# Substitutions in a minibinder against a ribonuclease P protein

The target was the protein component of ribonuclease P, the enzyme that trims precursor tRNAs, from a Xanthomonadales bacterium. Its binding site was a hydrophobic patch bordered by arginines and lysines.

Target sequence: MKFPRKVRLTRQTQFRDVFAKASVSRDRCFRVLGRSNQLDHSRLGLAVSKRNCRLASDRNRIKRVIRESFRHHQAVLSEKGGLDVVVLPAAASATMCNRELAASLAAHWENLSAKSRHQPEHKSRKDR

Starting binder, 94 residues: QSQIIYLRGNRITLRLLPDALEITFNGGTPNEFTEAAATLSDRIDYVIVMYRAHRRDQRAAAGEPDDDEDADEDDDDALARSAKAALLKLAAAQ

Modelled complex:
């Protein structure tokens, strides 16, 4: 299955809004931010950079793992309304195998989904 | 077209210009400047992501492809140059 534009975060304002107010799930592989988006589907923003991961082959591998995990978990992520999600890899992610990366992401999707029931309404400067 | 992003309240102002990132520290004292620089260092991943998205917005406005992942990596290199230049200007002002 593909990663269609509908489920991507690409615009600067979309990233700004997530960074301003998000639930955070973190382990040694990833820091994952999630924020309710008022849609019937979730969207994914990728933050894999040369600063986090020096080898292009590792960056491409990590991007692929994140996209495939997100695609498989779209229903769980969106069960209580859509989430805008940003995935920030830690340096350690480059040394992890795909199975370990996928397990980490699956736990993060569940953590963010559970937290979305209690997120305040969307006003970035007010409900911190 | 430029946009302004604030980090750590109003201590750090990022101005996203069409071809550059301009960083301003709004601290007034040497200690406040040092804290602001440390904050920017801690938040650099968010800055990278926001800069790349800003560049995508500009490409879309110009009618160019706006979802090119290779262009994101070029934007990383441009950001590193701009951040280095901004830090050198700040050091010279002290």

All structures and binding outcomes here came from prediction, and nothing was measured.

In the starting model, the binder's first helix laid Y46, V49, M50 and A53 over the patch around target F15 and F19, while an acidic loop and the second helix met the basic rim. Each round changed the parent, meaning the best design so far.

## Round 1: Y46F and V49H

Changing Y to F at position 46 and V to H at position 49 was predicted to destabilize the complex severely. Binder Y46 had rested on target F19 and L88, and V49 on F15, F19 and A47. The variant could not be placed reliably, perhaps because histidine brought a larger, polar ring into a hydrophobic pocket.

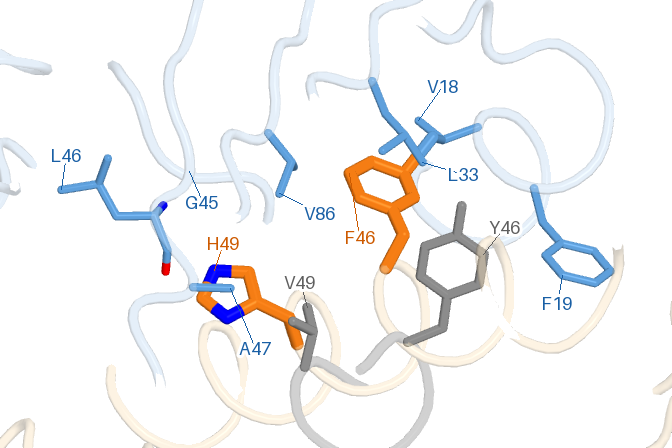
Y46F and V49H near target F19, L33 and A47, with old side chains gray, new ones orange and target residues blue. Here and below, any dashes link polar atoms that lie close in one sampled model; the discussion ignores those that don't recur across predictions.

## Round 2: M50G and E73I

With M to G at position 50 and E to I at position 73, the design scored far below the parent and had no dependable binding mode. Glycine removed the side chain covering target F19 and tends to weaken helices, while isoleucine could not replace the salt bridge to target R59. Either loss could have been responsible.

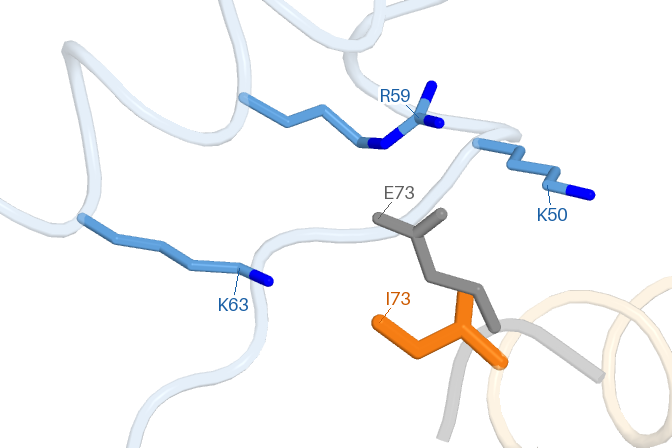
E73I laid onto the parent's pose, beside target K50, R59 and K63.

## Round 3: V49D and R52K

The predicted effect of V to D at position 49 and R to K at position 52 was strongly negative, leaving the docking uncertain. Burying aspartate against the target's phenylalanines was probably costly, since a charge must shed water to enter such a pocket. Lysine may also have missed binder R52's hydrogen bond to the target V48 backbone.

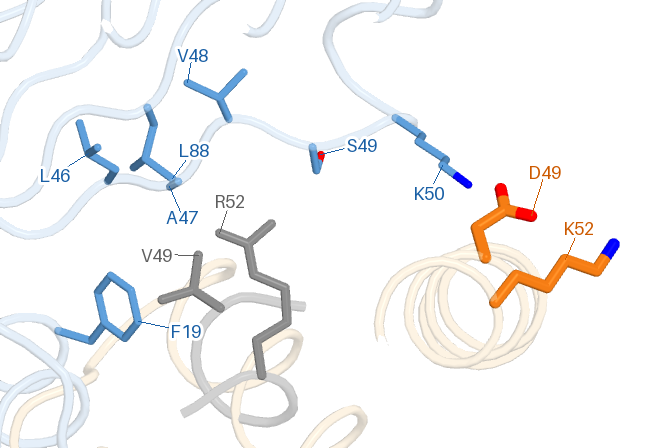
V49D and R52K laid onto the parent's pose, near target F19, A47 and V48.

## Round 4: T34H and A60E

Substituting T to H at position 34 and A to E at position 60 was predicted to improve binding, and this design became the parent. Binder A60 had lacked a steady partner, whereas the longer, acidic E60 reached target R5. Loop position 34 made no lasting contact before or after.

Elsewhere, binder D42 gained salt bridges to target R26 and R31, and binder I5 met target Q12, although several polar contacts disappeared, including binder D57's bridge to target R11. Better charge matching was plausible, but neither substitution was tested alone.

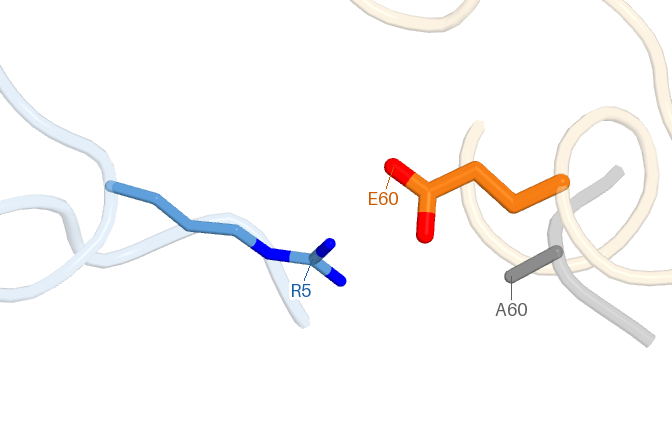
A60E beside target R5.

## Round 5: Y46F and E73D

The pair Y to F at position 46 and E to D at position 73 scored level with the parent and was not kept. The ring still touched target F19, trading L33 and L88 for R16, and the shorter acid still paired with target R59. This tolerance for phenylalanine suggested that histidine had been the main problem in round 1.

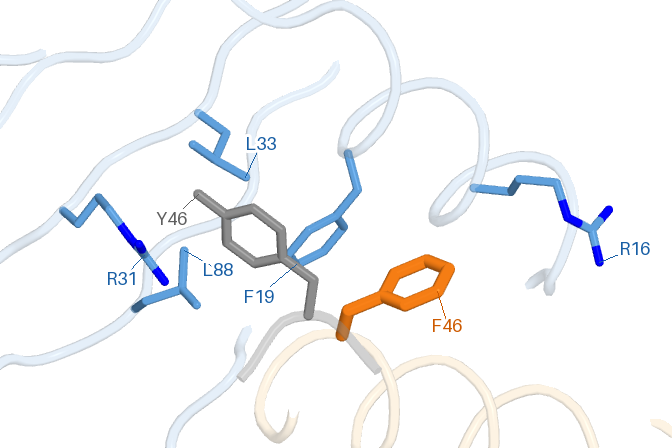
Y46F among target R16, F19, L33 and L88.

## Round 6: D42P and R56K

Binding was predicted to be badly impaired by D to P at position 42 with R to K at position 56. No convincing complex emerged. Proline removed the acid facing target R26 and R31 and may have distorted the helix. Lysine kept the charge of binder R56, but perhaps not its hydrogen bond to the target T10 backbone.

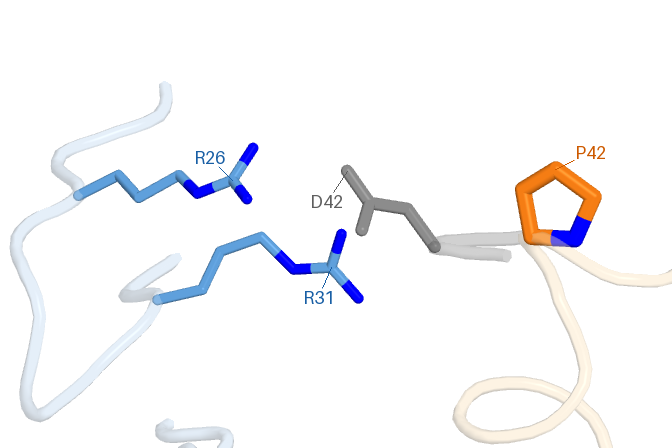
D42P beside target R26 and R31.

## Round 7: D42W and V49Y

A variant carrying D to W at position 42 and V to Y at position 49 scored far below the parent, with no trustworthy placement. Tryptophan could not form the aspartate's salt bridges, but round 5 had lost those at no evident cost. Tyrosine crowding valine's pocket was therefore the likelier cause.

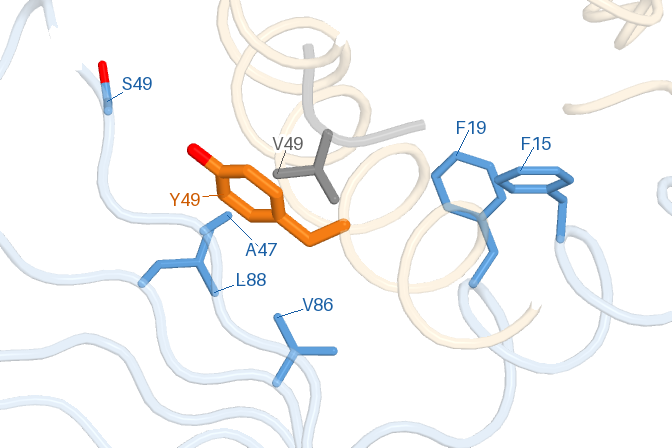
V49Y among target F15, F19, A47 and L88.

## Round 8: H54L and E69S

For H to L at position 54 and E to S at position 69, the predicted effect was negative. Leucine still lay against target Q12, and serine gave up only a glancing contact with target L46. However, binder I5 and M50 lost Q12, and binder D45 lost its bridge to target R31. New polar contacts elsewhere apparently did not make up for these losses or the reduced negative charge.

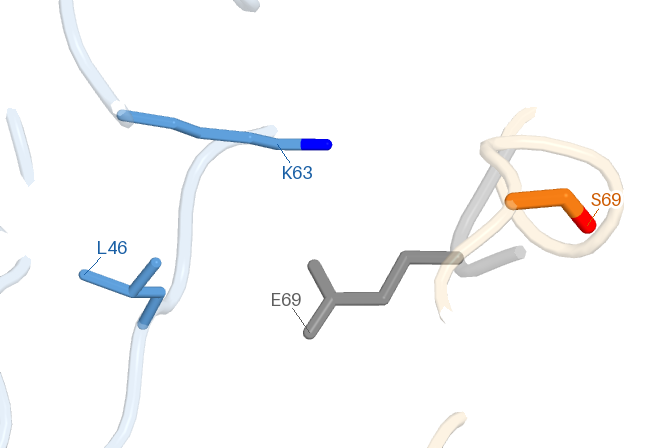
E69S near target L46 and K63.

## Round 9: A53E and R56A

Together, A to E at position 53 and R to A at position 56 were predicted to destabilize the complex greatly, and the binder's position became uncertain. Its small A53 had fitted against target Q12 and F15, where glutamate probably lacked room. Alanine at 56 also removed the side chain that had reached target T10.

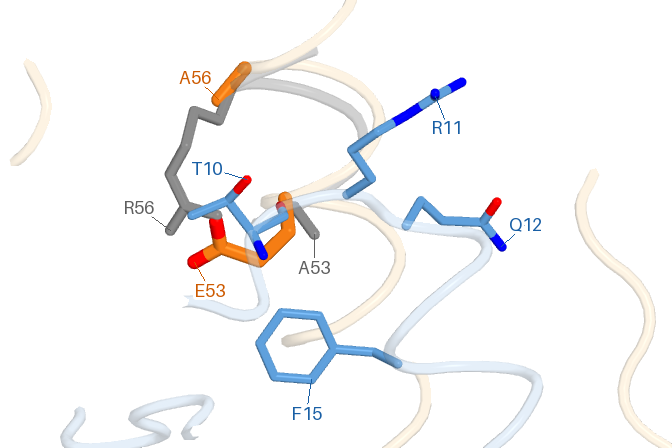
A53E and R56A laid onto the parent's pose, near target T10, R11, Q12 and F15.

## Round 10: Y46A and V49M

Changing Y to A at position 46 and V to M at position 49 had a large negative predicted effect. With no reliable pose to inspect, two explanations remained: alanine uncovered target F19, L33 and L88, or methionine was too long for valine's space. Hydrophobic character alone did not preserve this pair's fit.

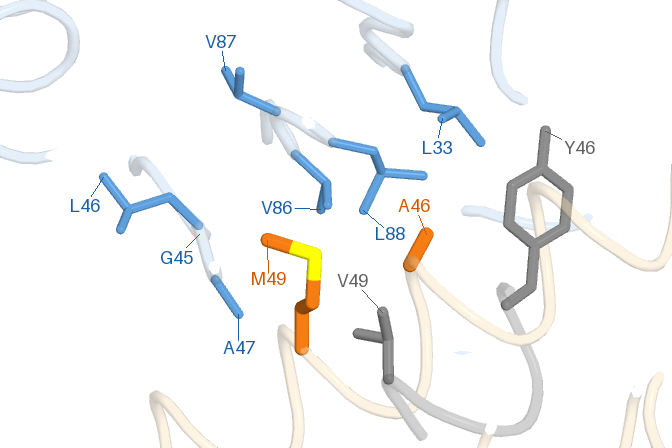
V49M and Y46A near target L33, A47 and L88.

## Round 11: M50Y and E69S

The design with M to Y at position 50 and E to S at position 69 scored far below the parent and did not dock convincingly. Flexible binder M50 had fitted among target Q12, R16 and F19, where a rigid ring may not have. The same serine had accompanied a milder decline in round 8, which cast suspicion on tyrosine.

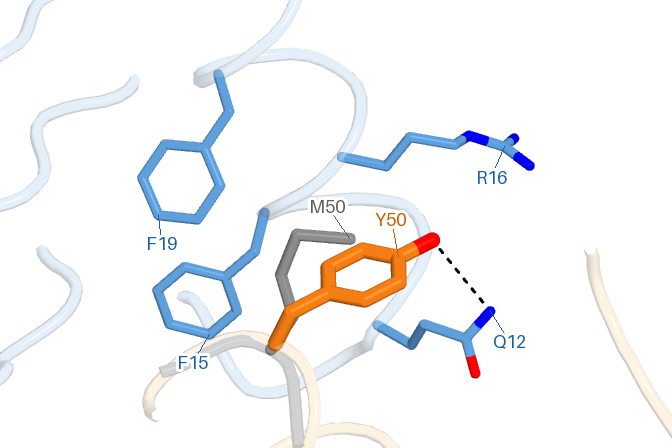
M50Y among target Q12, F15, R16 and F19.

## Round 12: V49F and D67F

Substituting V to F at position 49 and D to F at position 67 was predicted to impair binding sharply, leaving no well-defined complex. Binder D67 had no steady contact in this parent, so overfilling the pocket at target F15, F19 and A47 was the simpler explanation.

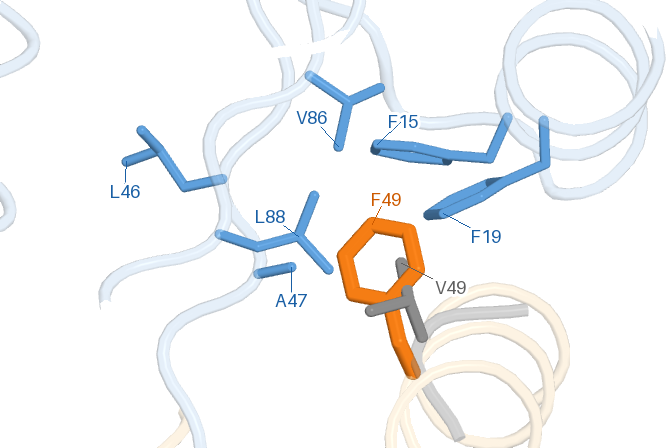
V49F among target F15, F19, A47 and L88.

## Round 13: D70E and L87R

The complex was predicted to be destabilized by D to E at position 70 and L to R at position 87. Despite keeping its charge, binder E70 lost the salt bridge to target K63, a hint that reach mattered too. Binder L87 had only grazed target R51, and arginine found no partner there. Binder M50 also slipped off target F19.

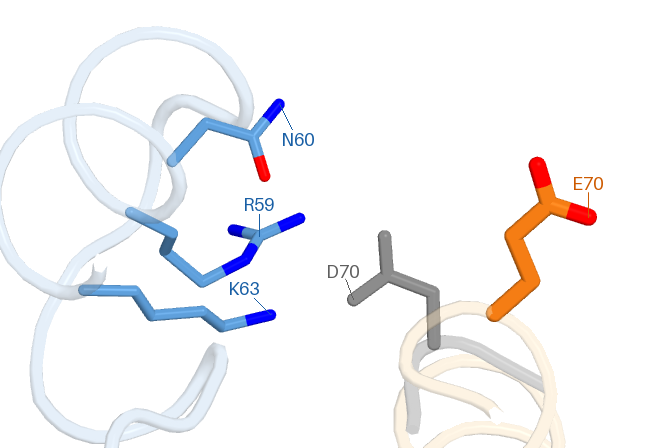
D70E near target R59, N60 and K63.

## Round 14: T29P and A78E

With T to P at position 29 and A to E at position 78, the design scored far above the parent and replaced it. Neither position touched the target steadily before or after, so their own contacts did not explain the gain.

The interface changed elsewhere, as binder strand residues F25, N31 and F33 settled against target Q12, R16 and F19, respectively. Some older contacts went, including binder I5 on target Q12. Proline may have stiffened the loop between the strands, and glutamate may have suited the target's positive charge, but their contributions could not be separated.

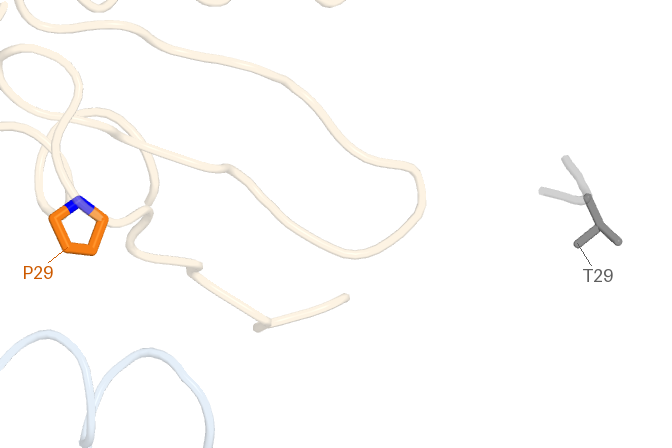
T29P with the old binder laid onto the new pose and no target residue close enough to draw.

## Round 15: H34K and R56L

The predicted effect of H to K at position 34 and R to L at position 56 was strongly negative, with no credible docking. In the new parent, binder H34 lay against target A20 and shared a backbone hydrogen bond with F19. Lysine could in principle keep that bond, but added positive charge near a basic surface. Leucine's side chain could not donate arginine's hydrogen bond to target T10.

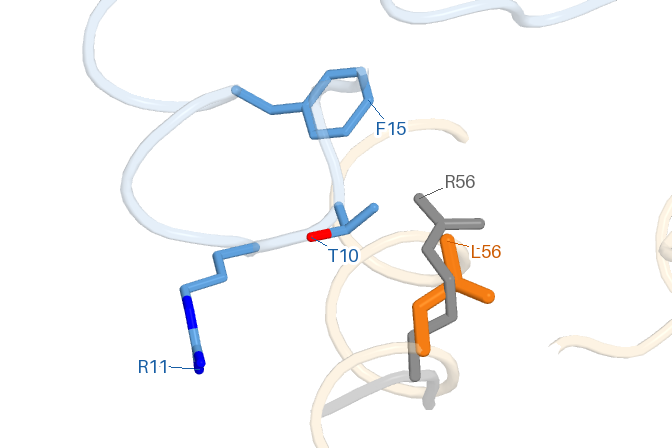
R56L near target T10, R11 and F15.

## Round 16: D74M and D77N

Predicted binding was about unchanged by D to M at position 74 and D to N at position 77, so the parent stayed. Salt bridges to target K50 and R54 disappeared, leaving methionine without a partner and asparagine just brushing K50 and R51. Such bridges may have been worth little because water competes for exposed charges.

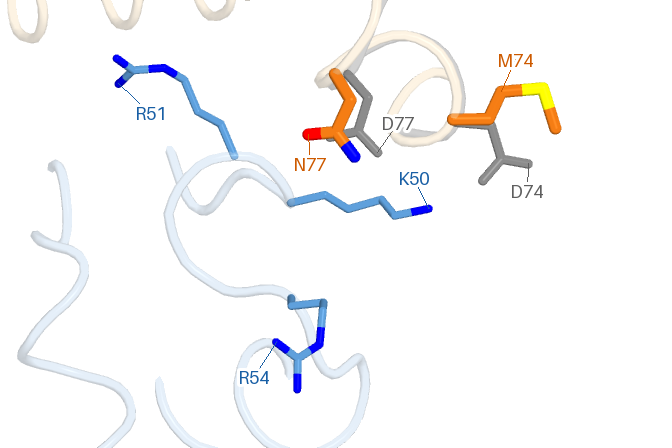
D77N and D74M near target K50, R51 and R54.

## Round 17: D45E and E60S

Changing D to E at position 45 and E to S at position 60 had a roughly neutral predicted effect and was not carried forward. Binder E45 kept target R51 and N52 and added a hydrogen bond to S49. Binder E60, by now paired with target R11, gave way to a serine that hydrogen-bonded to the same arginine. Both sites thus retained polar partners.

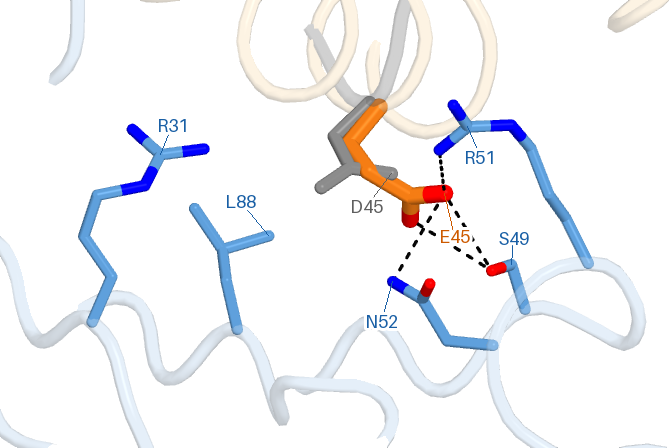
D45E among target R31, S49, R51 and N52.

## Round 18: D45M and A80W

The combination of D to M at position 45 and A to W at position 80 scored about even with the parent, which was retained. Methionine exchanged polar bonds with target R51 and N52 for packing against S49, while tryptophan touched R51 as alanine had. Binder S41, I44 and I48 also lost target R51, suggesting that this edge was adaptable.

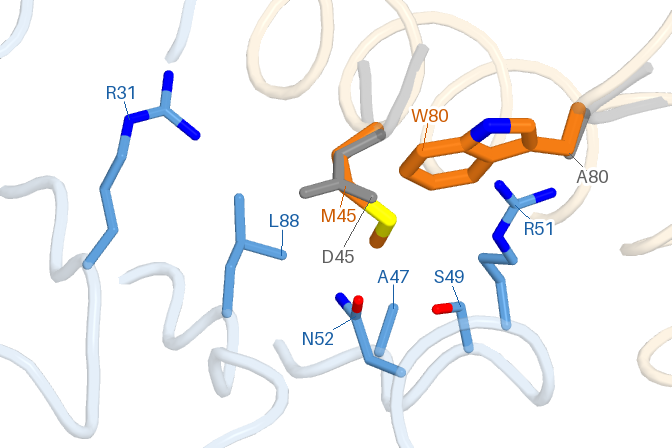
D45M and A80W near target S49, R51 and N52.

## Round 19: F25Y and R52H

Substituting F to Y at position 25 and R to H at position 52 was predicted to destabilize the complex substantially. Tyrosine lost the contact with target Q12, and histidine lost arginine's faint contacts with target V48 and S49. Binder N31, F33 and H34 also lost contacts with target R16 and F19. Disengagement of this strand region probably explained the drop, though either substitution could have triggered it.

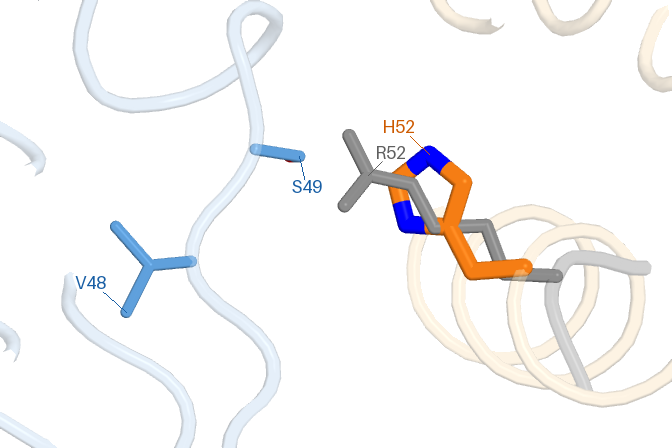
R52H beside target V48 and S49.

## The final design

The best design came from round 14 and scored far above the start, with a confidently predicted interface. It carried T34H and A60E, followed by T29P and A78E.

Final sequence: QSQIIYLRGNRITLRLLPDALEITFNGGPPNEFHEAAATLSDRIDYVIVMYRAHRRDQREAAGEPDDDEDADEDDDDELARSAKAALLKLAAAQ

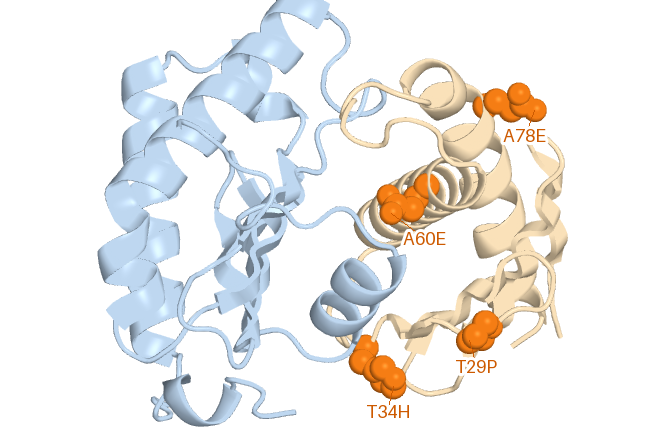
The final complex, with the target pale blue, the binder pale orange and side chains differing from the start shown as orange spheres.

## What this target wanted

The predictions favored a closely fitted hydrophobic face over target F15 and F19: an aromatic ring at binder position 46, compact valine at 49, flexible methionine at 50 and small alanine at 53. They also favored binder R56 reaching the target T10 backbone. Every variant replacing V49 or R56 scored far below its parent, although each carried a second substitution.

Beside that core, the models favored binder F25, N31, F33 and H34 lying along the target helix from Q12 to A20, an arrangement seen with P29 and E78 together. Acids suited the basic rim, but unevenly: binder positions 45, 60, 74 and 77 tolerated losing their charge, whereas variants altering E69 or D70 scored lower.

The changes to avoid, on these predictions, were extra bulk or charge in the hydrophobic core, glycine or proline in the contact helix, and anything that pulled the strands off the target.